A histidine set in a proline-rich loop is the landmark of this site on a Streptomyces MxaD family protein. Around it lie more loops, some strand residues and a helix that mixes small side chains with aspartates.

The target: MHPRTIERSTVLAAGPDEVWAVIGGFGGLATWHPHVPPATLEHEADPETPGTVRVFALDGRVVARERLLAREPGTRSYRYALLDPPALPVAGYEATLAVHPHPDGAEVRWSAVYRAPDELVPQVEAVFGDGTYAAGLDALRARFPDDPGRTTR

The starting 64-residue minibinder: METPEEKLERVKRKIAPETSPNLRRGLEGVAIILIARGNDEALEKLEEAAAKGDPHAVFYSYLV

Predicted structure:
Amino acid sequence: MHPRTIERSTVLAAGPDEVWAVIGGFGGLATWHPHVPPATLEHEADPETPGTVRVFALDGRVVARERLLAREPGTRSYRYALLDPPALPVAGYEATLAVHPHPDGAEVRWSAVYRAPDELVPQVEAVFGDGTYAAGLDALRARFPDDPGRTTR
Amino acid sequence: METPEEKLERVKRKIAPETSPNLRRGLEGVAIILIARGNDEALEKLEEAAAKGDPHAVFYSYLV
Repeated sequence: MHPRTIERSTVLAAGPDEVWAVIGGFGGLATWHPHVPPATLEHEADPETPGTVRVFALDGRVVARERLLAREPGTRSYRYALLDPPALPVAGYEATLAVHPHPDGAEVRWSAVYRAPDELVPQVEAVFGDGTYAAGLDALRARFPDDPGRTTR
Repeated sequence: METPEEKLERVKRKIAPETSPNLRRGLEGVAIILIARGNDEALEKLEEAAAKGDPHAVFYSYLV
């Protein structure tokens, strides 16, 4: 079991505050990520308060529970932990979603740290890195296009 | 009778053709996990969802 990291990032043709307004809500991941089912919040929890747990369900079954560890609106980031690890035997899985200023607008960085055996790394990269993080960033690029043919002139 | 490789190729053929490259890699990763575990029920659900272009198909990895 060795320390591992995942990172996927993109640059968006929009300011950091505009991007953060779309992605910065812990309870609202499904409002912008097309491949994540809507979350509910455990108990009477406030989505902005560390300790709050978001719950994802598929076909009436809970498929993921995630606890907010820290939310820093001033630096446009939040960090969370994966509870009740998924079918993959990963340990200590914590992720960060952040928006950074960039000369061309804003950079969104979605990253994670975890521990796993070497043989599981390709599947973790495929499922979390590509199927969740990169796929979500693809949706953000579609929402904030920088196509030269658009009215950004 | 199907080998693990044959199961994976069957799933890959059924993934909806409009599926983005990143989502496709995620779905294939889920299939590999489910095949290795012998979880044929979850693999069938994944296969059905992926063929219909279900936007949430990658989450079937969590149904073990």

Every structure and every shift in binding described here comes from computation, with nothing measured at the bench. Each candidate makes a swap in the incumbent, the best binder so far, and the swap is kept only if the candidate scores above it.

What does p.Tyr60Leu do to a binder whose Tyr60 rests on target Leu58 and hydrogen-bonds to target Asp59? Predicted affinity holds steady. The leucine finds no lasting partner, which suggests that the tyrosine's contacts add little.

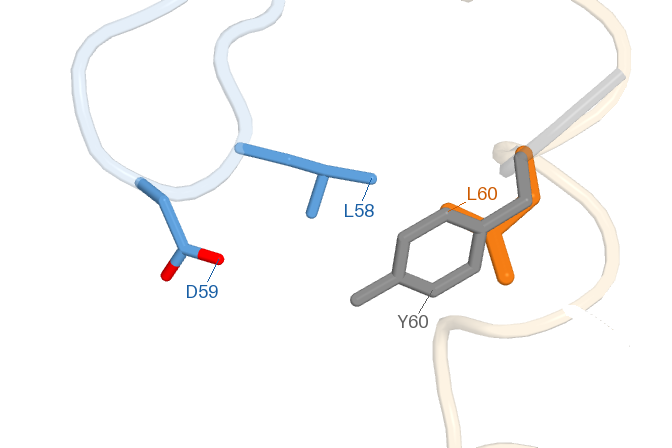
The p.Tyr60Leu swap beside target Leu58 and Asp59, with the old side chain gray, the new one orange and target residues blue. These views use one predicted model apiece and draw its polar contacts as dashes; the text follows the consensus of the predictions, so the two can differ.

How does p.Gly29Ile fare, where the binder's glycine grazes target Gln123, Ala126 and Val127? It scores far below the incumbent. The complex cannot be modelled with confidence, so there are no new contacts to read. Glycine has no side chain, and a branched one probably has no room this near the target helix.

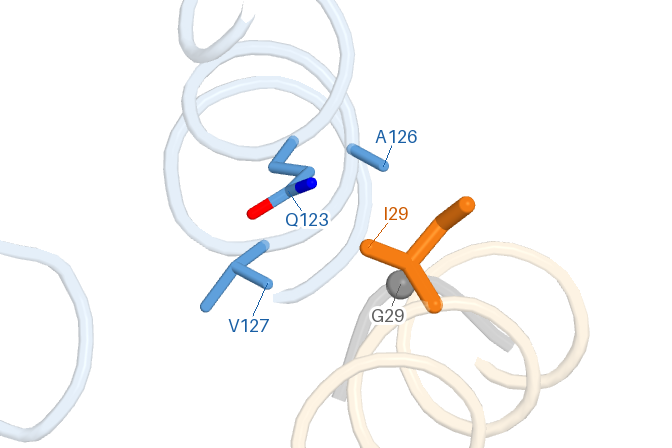
The p.Gly29Ile swap with target Gln123, Ala126 and Val127.

What about p.Ser20His, at a binder loop serine that lightly brushes target Asp138? Predicted affinity falls. The histidine lies against Asp138 and hydrogen-bonds to it, so the contacts do not explain the loss. An added hydrogen bond is no guarantee of improvement.

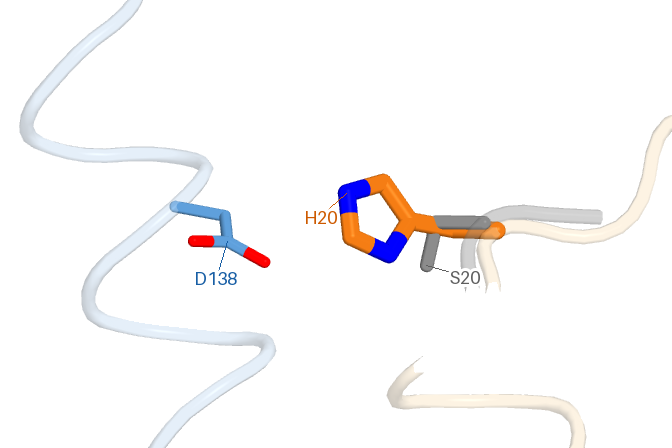
The p.Ser20His swap next to target Asp138.

Binder Arg37 leans on target Ala87 and hydrogen-bonds to its backbone, so what follows from p.Arg37His? The predicted effect is neutral. The shorter histidine only just reaches Ala87, hinting that the arginine's bond is dispensable.

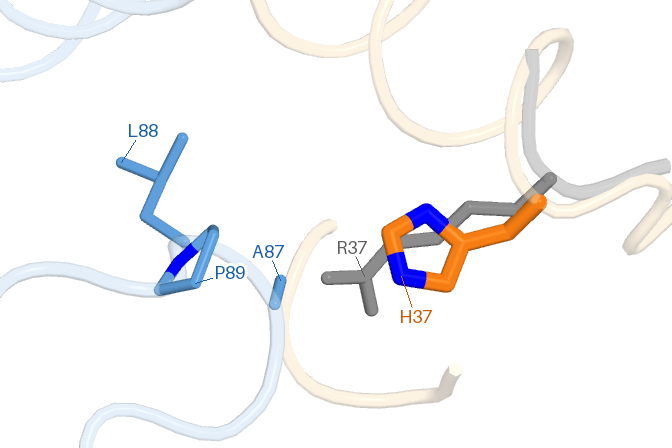
The p.Arg37His swap with target Ala87, Leu88 and Pro89.

Does p.Pro55Lys matter, given that the binder proline's backbone hydrogen-bonds to target His35, the landmark histidine? The candidate scores level with the incumbent. Lysine makes the same bond, and a backbone contact plausibly cares little which side chain is attached.

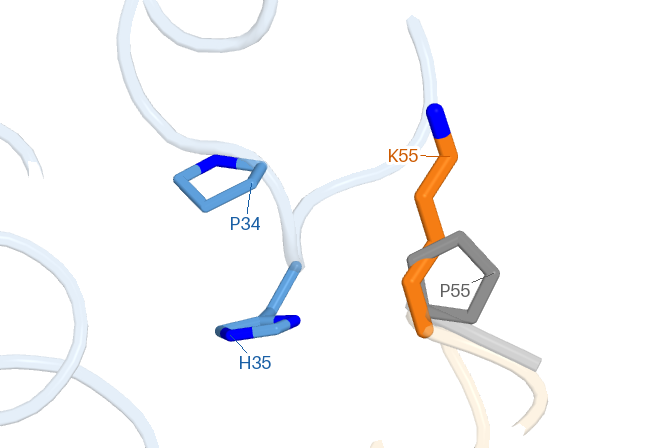
The p.Pro55Lys swap beside target Pro34 and His35.

What happens when p.Arg37Pro replaces the binder arginine that bonds to target Ala87? Predicted affinity is about the same. Proline makes no stable contact with the target, so this position seems to contribute little, even accepting a residue that usually disturbs helices.

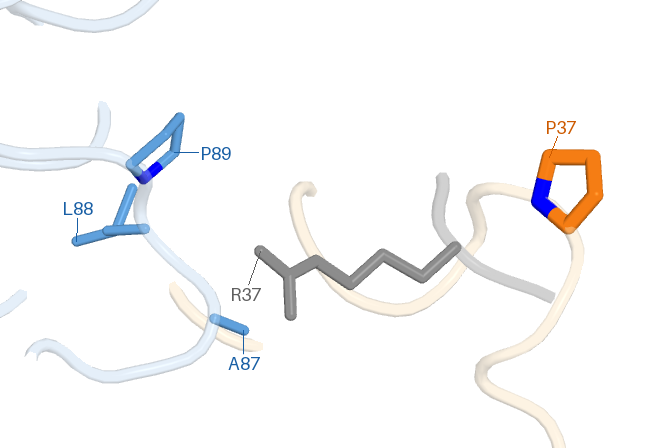
The p.Arg37Pro swap near target Ala87, Leu88 and Pro89.

Where does p.Ile33Glu lead, with the binder's isoleucine nestled against target Leu88 and Gln123? The predicted effect is negative. Glutamate keeps Leu88 and trades Gln123 for target Ala87. Both partners are now nonpolar, so its charge likely gives up water with nothing to compensate.

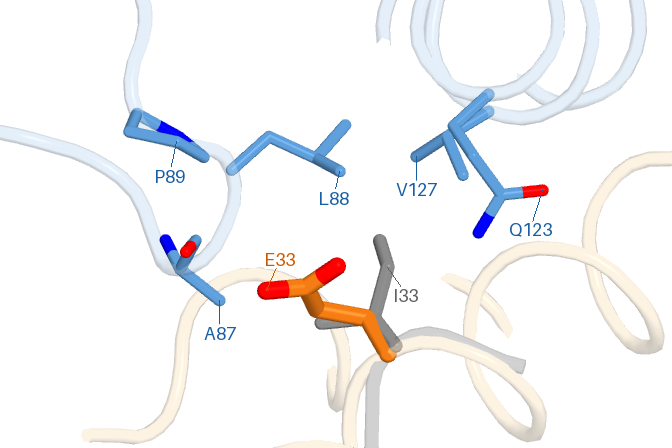
The p.Ile33Glu swap among target Ala87, Leu88, Pro89, Gln123 and Val127.

And p.Tyr62Leu, at a binder tyrosine that meets target Ala64 and Phe128? It is expected neither to help nor to hurt. Leucine settles against target Val63 and Leu88 instead, apparently exchanging one set of hydrophobic contacts for a comparable one.

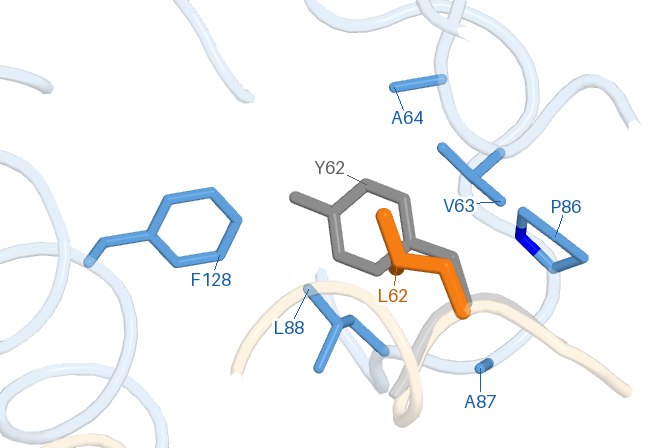
The p.Tyr62Leu swap with target Val63, Ala64, Leu88 and Phe128.

What comes of p.Asn22Ile, where the binder's asparagine lies over target Ala134 and Ala135 and hydrogen-bonds to target Asp138? This candidate scores below the incumbent. Isoleucine keeps both alanines and reaches target Asp130, but its side chain cannot hydrogen-bond. Losing the polar link to Asp138 is the likely cost.

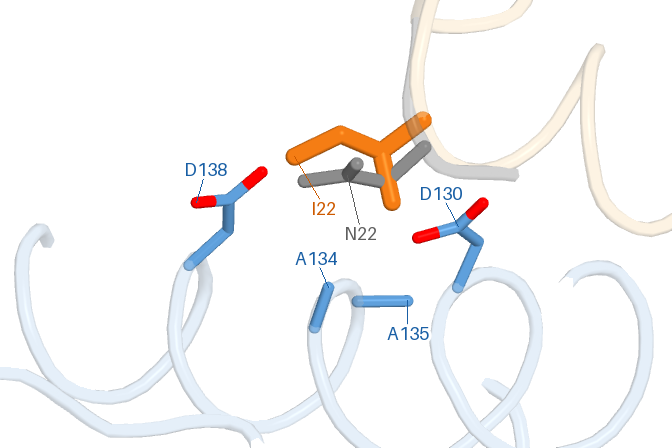
The p.Asn22Ile swap with target Asp130, Ala134, Ala135 and Asp138.

Binder Phe59 sits against target Val36, Pro37 and Val63, so how does p.Phe59Met compare? Predicted affinity hardly moves. Methionine holds Pro37 and finds target Phe56 in place of the valines, suggesting that a flexible nonpolar chain can stand in for the ring.

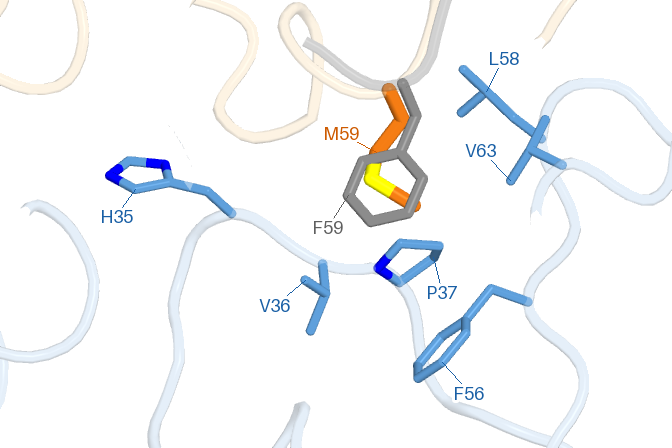
The p.Phe59Met swap among target Val36, Pro37, Phe56 and Val63.

What is the effect of p.Arg25His on a binder whose Arg25 forms a salt bridge with target Asp130? No real change is predicted. Histidine still touches Asp130, without the bridge. Charge pairs often give little net benefit when water competes for them, which may apply here.

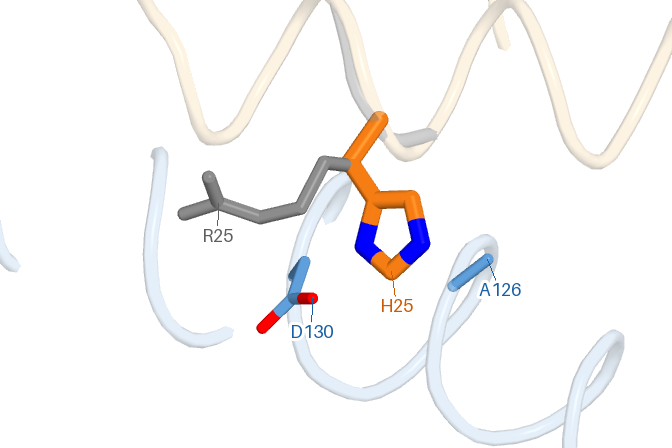
The p.Arg25His swap beside target Ala126 and Asp130.

How about p.His56Asp, at a binder histidine lying along target His35, Val36 and Pro37? The candidate roughly ties with the incumbent. Aspartate stays against Pro37 and hydrogen-bonds to the Val36 backbone, perhaps making up for the lost ring contacts.

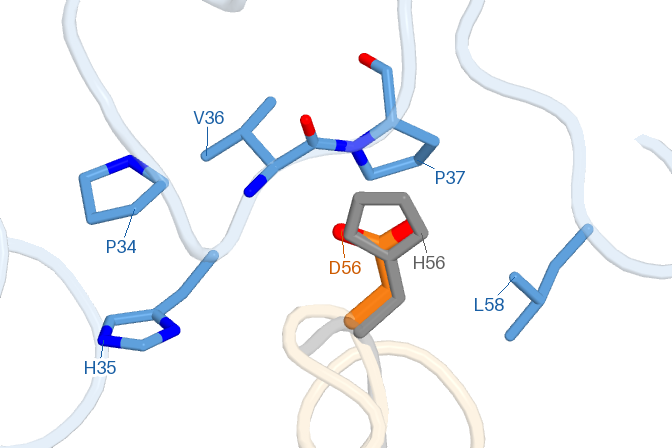
The p.His56Asp swap with target His35, Val36 and Pro37.

What does p.Val64His bring to the binder's last residue, a valine touching target Ala87? Predicted affinity rises, and this candidate becomes the incumbent. The histidine hydrogen-bonds to the backbone of target Pro85. Target Ala87 also gains a contact with binder Ile33 and a backbone-to-backbone bond with binder Ser61. A closer hold on this loop seems to outweigh the losses: binder Phe59 and Leu63 leave target Val63, and binder Tyr60 drops its bond to target Asp59.

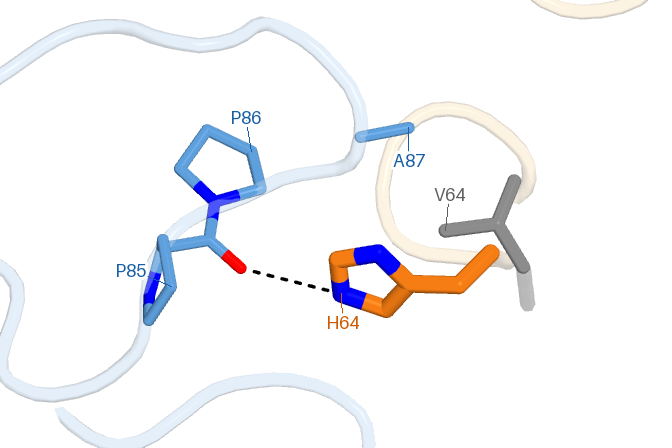
The p.Val64His swap beside target Pro85, Pro86 and Ala87.

With His64 now in the binder, how does p.His56Arg fare at the histidine lining target His35, Val36 and Pro37? It is expected to hurt. Arginine keeps Val36 and Pro37 but loses His35, which binder Pro55 now leans on. Aspartate gave up His35 without penalty in the earlier incumbent, so arginine's length or positive charge is the likelier cause.

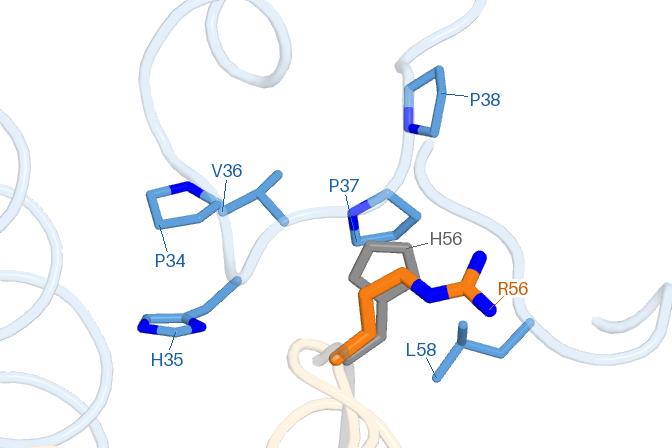
The p.His56Arg swap along target His35, Val36, Pro37 and Pro38.

Binder Val30 presses on target Val127, so what does p.Val30Ala do? The predicted effect is positive, and the swap joins p.Val64His in a new incumbent. Alanine only skims Val127. Binder Ile33 shifts from target Ala87 to Pro89, binder Phe59 from target Phe56 to Val63, and binder His56 bonds to the backbone of target Val36, while binder Val58 loses target Gly131. The smaller side chain may let the binder seat more comfortably.

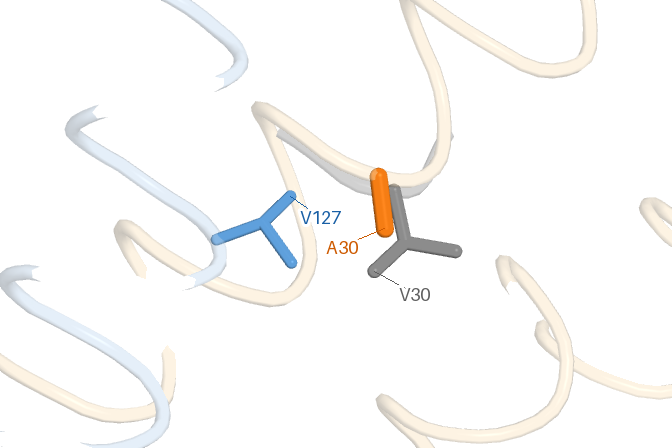
The p.Val30Ala swap facing target Val127.

Does p.Leu23His change anything where the binder's leucine rests against target His35? The predicted effect is negligible. The new histidine touches the same residue, so either side chain appears able to supply this contact. Binder His56 loses its bond to target Val36 at no evident cost.

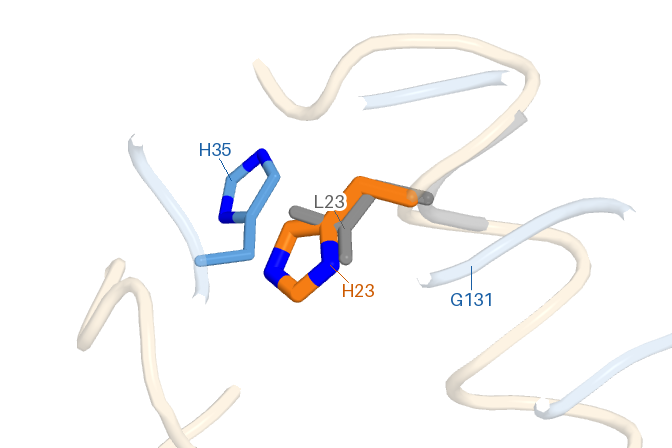
The p.Leu23His swap with target His35 and Gly131.

What of p.Phe59Leu, at the binder ring that spans target Val36, Pro37 and Val63? It scores on a par with the incumbent. Leucine retains Pro37 and Val63. Together with the methionine result, this suggests that an aromatic ring is optional here.

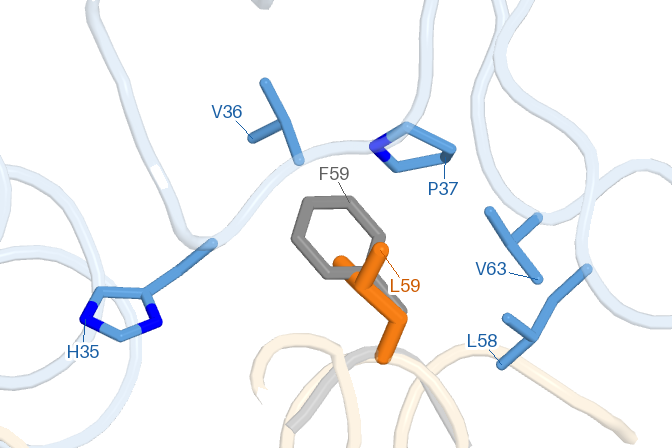
The p.Phe59Leu swap among target Val36, Pro37 and Val63.

How does p.Tyr62Phe play out, now that binder Tyr62 touches target Val63, Ala64, Leu88 and Phe128 and shares a backbone bond with target Ala87? Predicted affinity is essentially unchanged. Phenylalanine keeps Val63, Leu88 and Phe128, so the hydroxyl seems unnecessary. Elsewhere, binder Glu41 gains a salt bridge to target Arg61, and binder His56 loses its bond to target Val36.

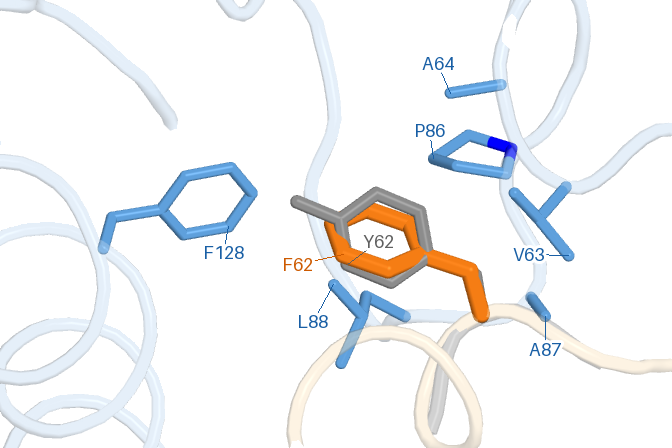
The p.Tyr62Phe swap with target Val63, Ala64, Ala87, Leu88 and Phe128.

What does p.Gly29Val do at the binder glycine in faint contact with target Gln123, Ala126 and Val127? Predicted affinity falls sharply. Valine presses against all of them, but binder Ile32, Ile33 and Tyr62 lose target Gln123, Pro89 and Leu88, respectively. A new salt bridge from binder Lys45 to target Asp59 and a contact from binder His56 to target Leu58 do not compensate. As with isoleucine, the bulk probably wedges the helices apart.

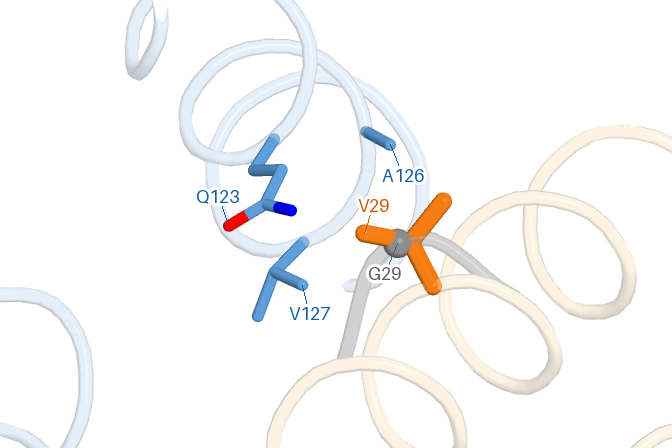
The p.Gly29Val swap against target Gln123, Ala126 and Val127.

The best design overall carries p.Val30Ala/p.Val64His. It scores far above the starting binder, and its interface is modelled with confidence.

Its sequence: METPEEKLERVKRKIAPETSPNLRRGLEGAAIILIARGNDEALEKLEEAAAKGDPHAVFYSYLH

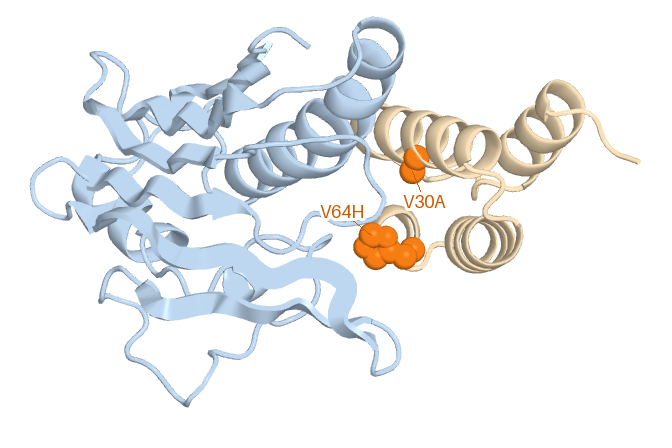
The whole final complex, with the target pale blue, the binder pale orange and the changed side chains, binder Ala30 and His64, as orange spheres.

The predictions favor a binder that stays small opposite target Val127, with glycine at binder position 29 and alanine at 30. They also favor a nonpolar Ile33 against target Leu88, and hydrogen-bonding side chains in particular places: binder Asn22 for target Asp138, and binder His64 for the backbone of target Pro85. Binder positions 59 and 62 cover the hydrophobic surface around target Val63 and accept either aromatic or aliphatic side chains, while position 56 takes histidine or aspartate beside the target's His35 loop. Binder positions 23, 25, 37, 55 and 60 tolerate the swaps tried. The predictions argue against histidine at binder position 20, isoleucine at 22, glutamate at 33, arginine at 56 and, most strongly, a branched side chain at 29.